Scientist: The target is a bacterial TfoX N-terminal domain-containing protein: MGHQDFAAIVLDRLLPLGEVGARAMFGCRGLYCDGTFFGIVQGERLYLKTDPATRPAYERRGMGPFRPNARQTIASFYEVPADVLTRDDELLAWAHAAVAAQRRLKAAGHRRARQSRPGEVDAER

The starting minibinder is: SNMTPAEKEKRARDIFEFAPHMVSLIIDSYLKKNFPELSDEEKQAIKDRVIKRMYPRIEKIAAELDTKKMEKLFKSVTKEILKVLKEQ

Where do they meet?

Colleague: The binder's first helix crosses target strands bearing Arg23, Met25, Tyr32 and Phe37. Its third helix meets target loops at Phe26 and Gln72. All structures and binding effects here are computed, not measured.

Scientist: What do the binder substitutions His21Asp and Met70Asn do to the interaction?

Colleague: They are predicted to tighten it, making this the baseline. Asp21 keeps histidine's hydrogen bond to target Tyr32, perhaps as a better acceptor, and Asn70 still touches target Phe26. Binder Asp14 gains a hydrogen bond to target Ala24's backbone. Neither substitution can claim sole credit.

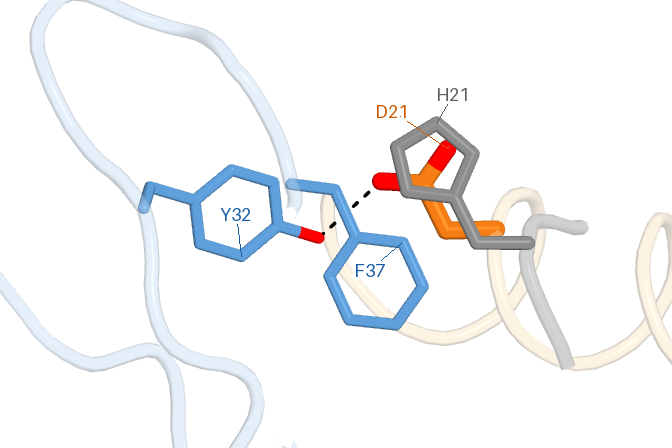
His21Asp beside target Tyr32 and Phe37, with the old side chain gray, the new orange and target residues blue. In every panel, a dashed line is a polar contact in that particular model; the description keeps to bonds found in a majority of the models.

Scientist: How does Asp14Glu with Ile15Met and Glu17Ala compare with the baseline?

Colleague: Its predicted affinity falls far short. Ala17 cannot keep glutamate's salt bridge to target Arg23, and the longer Glu14 loses the bond to target Ala24. Met15 still contacts target Met25.

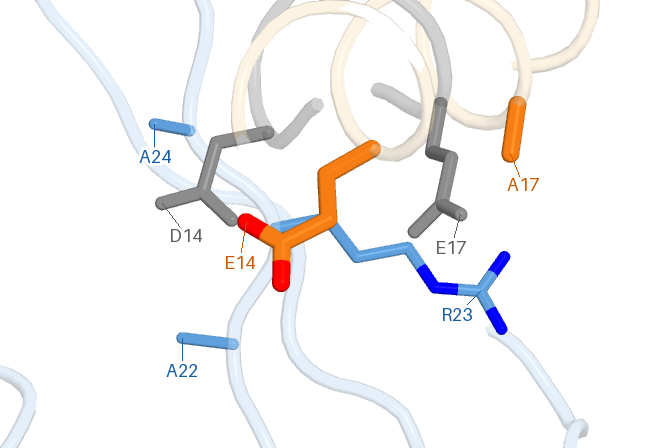
Asp14Glu and Glu17Ala near target Ala22, Arg23 and Ala24.

Scientist: Would Ala19Lys with Asp21His hurt the grip?

Colleague: Yes, badly, in the prediction, and no reliable pose emerges. Histidine was accommodated at the start, so I suspect the long, charged lysine, replacing a small alanine against target Met25.

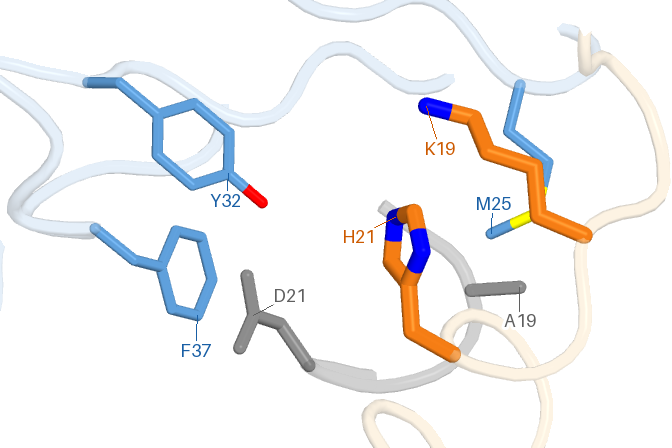
Ala19Lys and Asp21His overlaid on the baseline pose, near target Met25, Tyr32 and Phe37.

Scientist: Good or bad for binding: Leu25Glu with Glu71Ala?

Colleague: Good, by prediction, and both carry forward. Glu25 retains leucine's packing against target Phe37, Ile74 and Phe77, adding a salt bridge to Lys49 and hydrogen bonds to Ser76 and Gln102. Its stem seems to suit the greasy surface and its tip the polar rim. Ala71 gives up only a glancing contact with target Phe26.

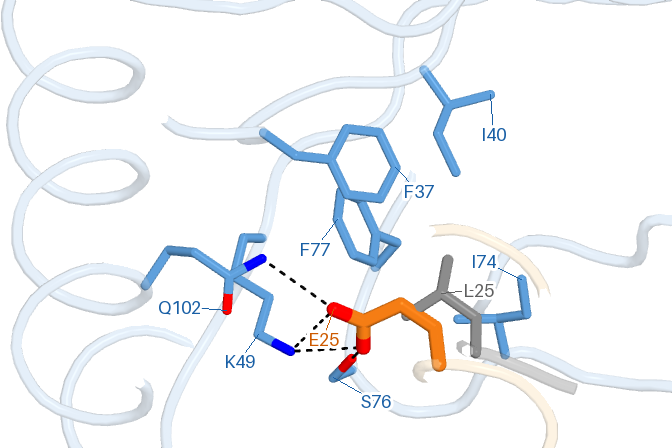
Leu25Glu among target Phe37, Lys49, Ser76 and Gln102.

Scientist: Is Phe18Leu with Asp21Phe better or worse?

Colleague: Predicted binding is much worse, with no dependable pose. Leucine probably underfills the ring's seat among target Arg23, Met25 and Phe37, while Phe21 cannot hydrogen-bond to target Tyr32.

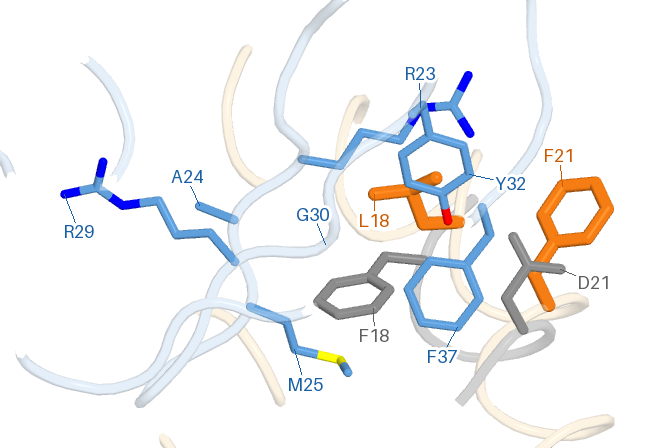
Phe18Leu and Asp21Phe overlaid on the baseline pose, near target Met25, Tyr32 and Phe37.

Scientist: What do Asp14Glu and Phe18Gln do?

Colleague: They loosen the modelled interaction greatly, and the binder shifts. Polar Gln18 trades the ring's broad packing for a contact with target Ala24. Glu14 finds no steady partner, and binder Glu17 loses target Arg23.

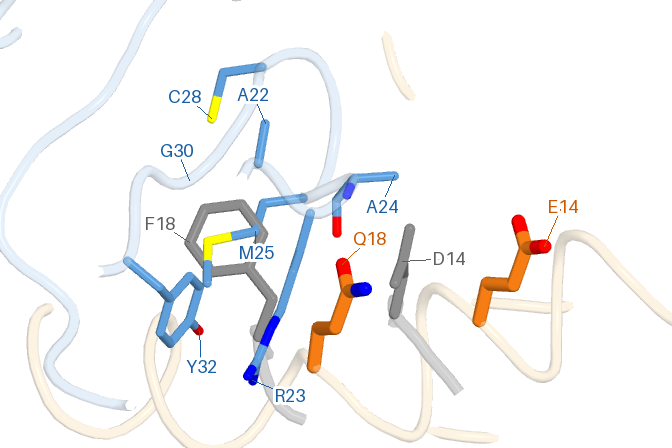
Asp14Glu and Phe18Gln near target Arg23, Ala24 and Met25.

Scientist: How does Ile26Leu with Asn70Met and Phe74Ile compare?

Colleague: It outperforms the baseline in predicted affinity and replaces it. Leu26 reaches target Gln72 as well as Ile74. The restored Met70 covers target Met25 and Phe26, plausibly suiting them better than asparagine. Binder Ile74 loses contact with target Met25 but keeps the backbone hydrogen bond to Gln72.

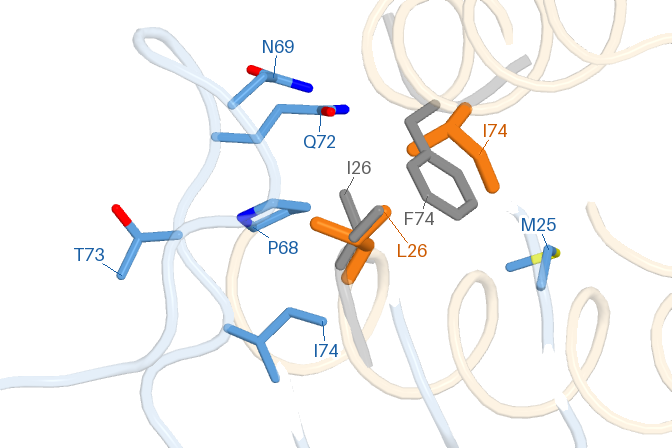
Ile26Leu and Phe74Ile near target Met25, Gln72 and Ile74.

Scientist: Would Asp14Tyr, Ala19Asn and Glu25Asp weaken the grip?

Colleague: Yes, sharply, by prediction, leaving the pose uncertain. Asp25 keeps the charge but may be too short for target Lys49. Asn19 could crowd target Met25, and Tyr14 removes an acid beside target Arg23.

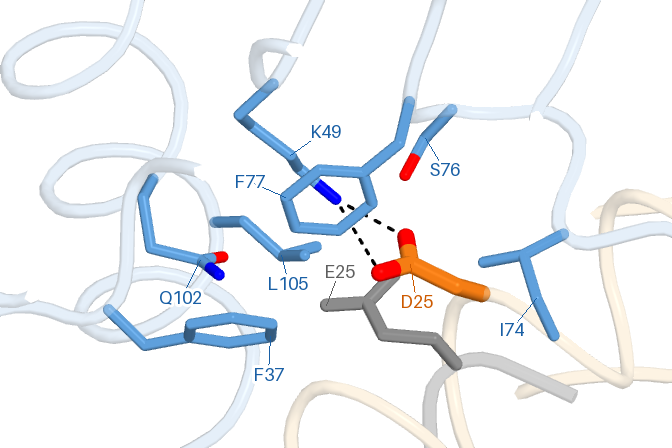
Glu25Asp near target Lys49, Ser76 and Gln102.

Scientist: Good or bad: Glu17Ile, Glu25Pro and Gln44Leu?

Colleague: Very bad for computed binding, with no trustworthy pose. The acids that paired with target Arg23 and Lys49 are gone, and proline may distort the helix. Binder Gln44 only grazed target Gly109.

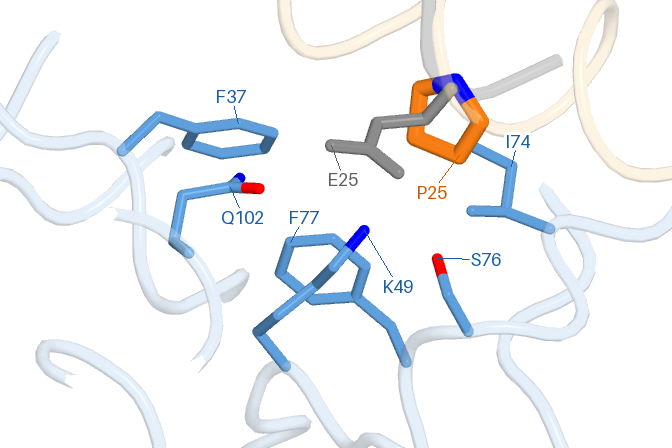
Glu25Pro overlaid on the baseline pose, near target Phe37, Lys49 and Ser76.

Scientist: Better or worse with Glu25Tyr, Ser29Ile and Thr78Leu?

Colleague: Far worse, the prediction says, and placement is unreliable. Tyrosine cannot form the salt bridge to target Lys49, nor isoleucine the side-chain hydrogen bond to target Ala75's backbone. Binder Thr78 only brushed target Gln72.

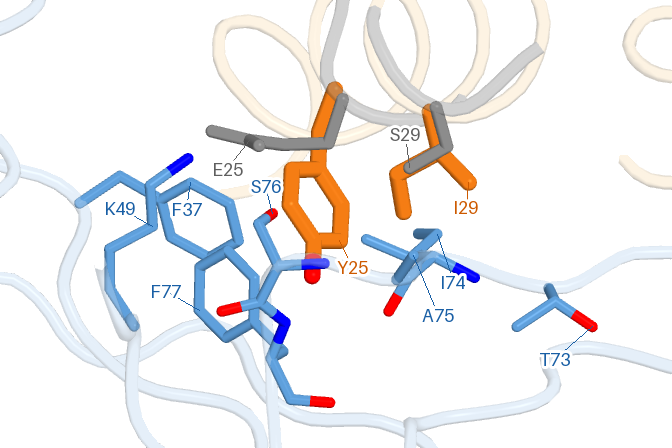
Glu25Tyr and Ser29Ile overlaid on the baseline pose, near target Lys49, Ile74 and Ala75.

Scientist: What about Glu25Gln with Lys75Trp?

Colleague: The predicted interaction loosens greatly. Gln25 keeps the packing and hydrogen-bonds to target Lys49 and Ser76, but loses the salt bridge and the Gln102 bond. That suggests charge matters, though binder position 75 also switches from target Asn69 to Gln72.

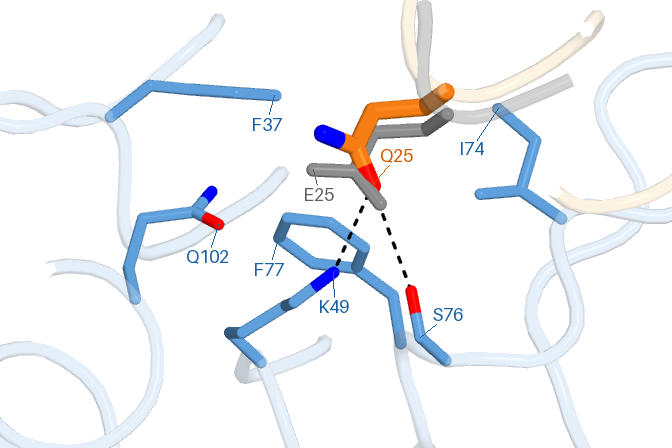
Glu25Gln near target Lys49, Ser76 and Gln102.

Scientist: How does Glu25Met with Leu26Met and Ile74Leu compare?

Colleague: It falls far below the baseline in predicted affinity. Binder Met25 adds packing on target Ile40 but forfeits glutamate's polar bonds. Met26 loses target Ile74, and Leu74 trades the backbone bond with target Gln72 for contact with Phe26.

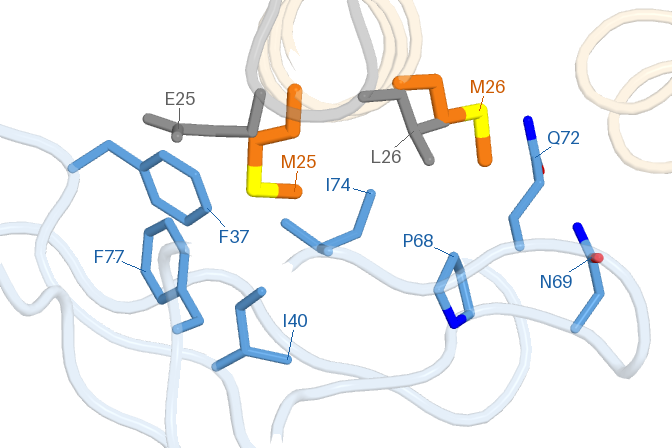
Glu25Met and Leu26Met near target Ile40, Gln72 and Ile74.

Scientist: Would Ala19Ser with Ser29Arg hurt?

Colleague: Yes, modelled binding weakens severely, without a credible pose. Ser19 puts a hydroxyl against hydrophobic target Met25, and arginine may not fit where serine bonded to target Ala75's backbone.

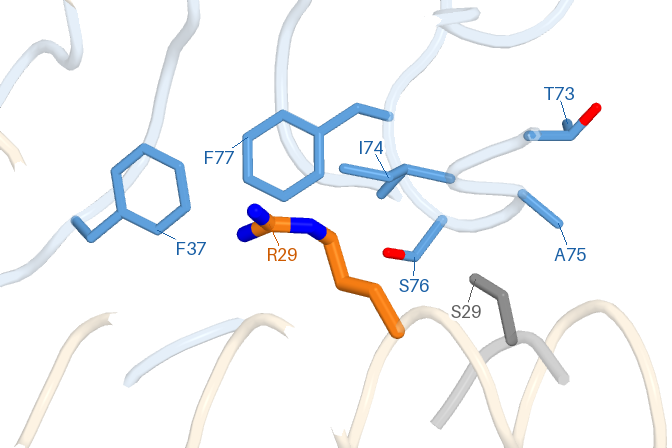
Ser29Arg overlaid on the baseline pose, near target Thr73, Ile74 and Ala75.

Scientist: Good or bad: Asp14Tyr, Glu17Asp and Val77Leu?

Colleague: Bad, as predicted. Tyr14 still touches target Arg23, Asp17 keeps the salt bridge, and position 77 still skims target Gln72. Binder Met70 loses target Met25, but the contacts explain little.

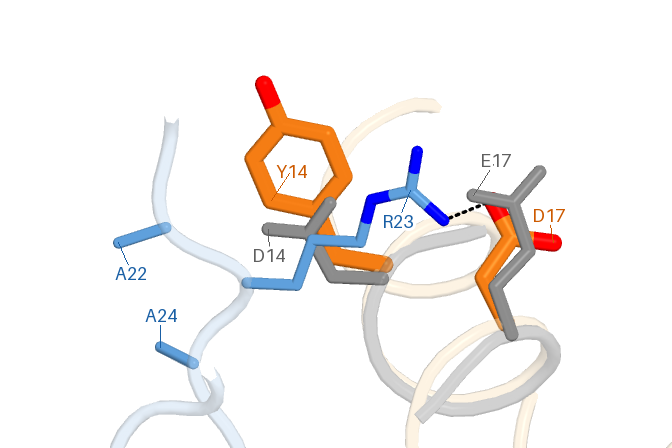
Asp14Tyr and Glu17Asp near target Ala22, Arg23 and Ala24.

Scientist: Better or worse with Ile15Val, Phe18Trp and Glu25Lys?

Colleague: Expected binding is much worse, and the pose is unresolved. Lys25 would likely repel target Lys49, tryptophan may overfill phenylalanine's seat, and valine offers target Met25 less surface.

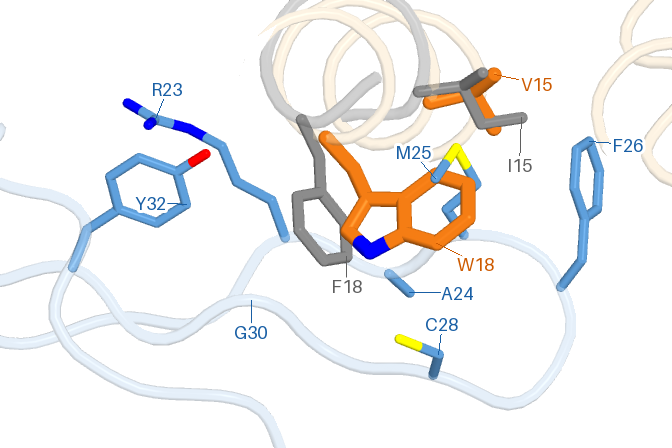
Ile15Val and Phe18Trp overlaid on the baseline pose, near target Arg23, Met25 and Gly30.

Scientist: What do Ile15Thr, Asp40Glu and Asp66Gln do?

Colleague: They loosen the predicted interaction markedly. Thr15 still meets target Met25, Glu40 still meets target Arg112, and position 66 has no steady partner. Packing lost at binder Glu25, Leu26 and Met70 may outweigh new contacts, including binder Asp21's salt bridge to target Lys106, but the cause is unclear.

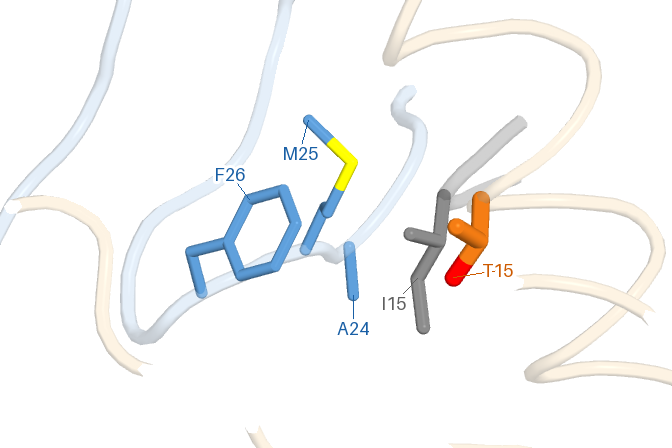
Ile15Thr near target Ala24, Met25 and Phe26.

Scientist: How does Thr67Glu with Val77Ile compare?

Colleague: It closely matches the baseline in predicted affinity, so the baseline stays. Threonine's packing on target Phe26 becomes a light touch, and Ile77 remains marginal to target Gln72. This edge seems tolerant.

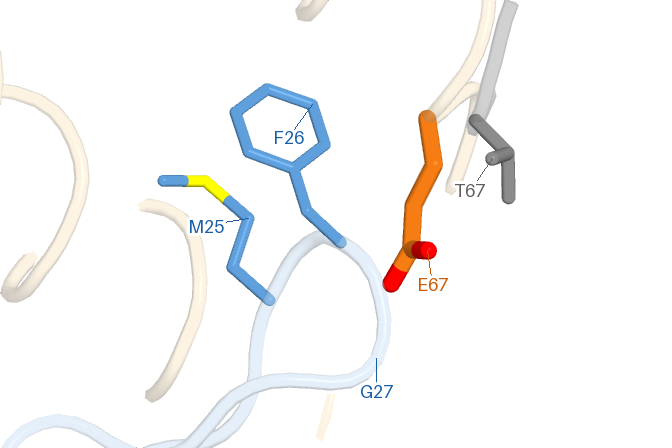
Thr67Glu near target Met25, Phe26 and Gly27.

Scientist: Which design is best overall?

Colleague: The one from the seventh step, predicted to bind far better than the start, with a confidently modelled interface. It carries His21Asp, Leu25Glu, Ile26Leu, Glu71Ala and Phe74Ile: SNMTPAEKEKRARDIFEFAPDMVSELIDSYLKKNFPELSDEEKQAIKDRVIKRMYPRIEKIAAELDTKKMAKLIKSVTKEILKVLKEQ

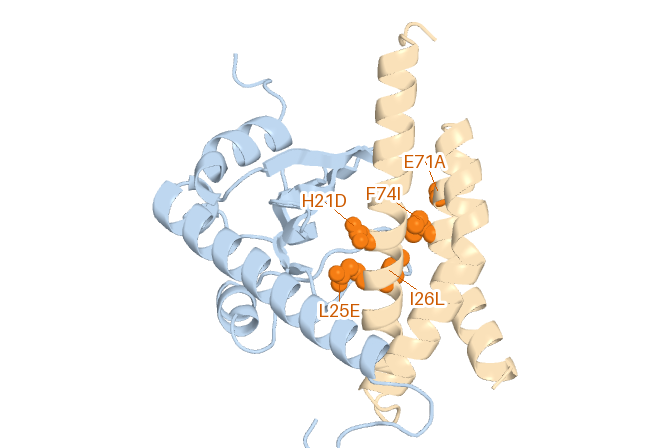
The final complex, target pale blue and binder pale orange, with side chains that differ from the start as orange spheres.

Scientist: What does this target want from a binder?

Colleague: The predictions favor a first helix with Phe18 seated among target Arg23, Met25 and Phe37, and Glu25 reaching across hydrophobic residues to target Lys49. They favor acids at binder positions 14 and 17 beside target Arg23, Asp21 for target Tyr32, and small Ala19 and Ser29. Binder Ile15, Leu26 and Met70 supply hydrophobic packing, while binder Ile74 holds a backbone bond to target Gln72.

Because substitutions came in groups, each preference is an inference. Still, the predictions argue against replacing Phe18, shortening Glu25 or removing or reversing its charge, and putting bulky side chains at positions 19 and 29.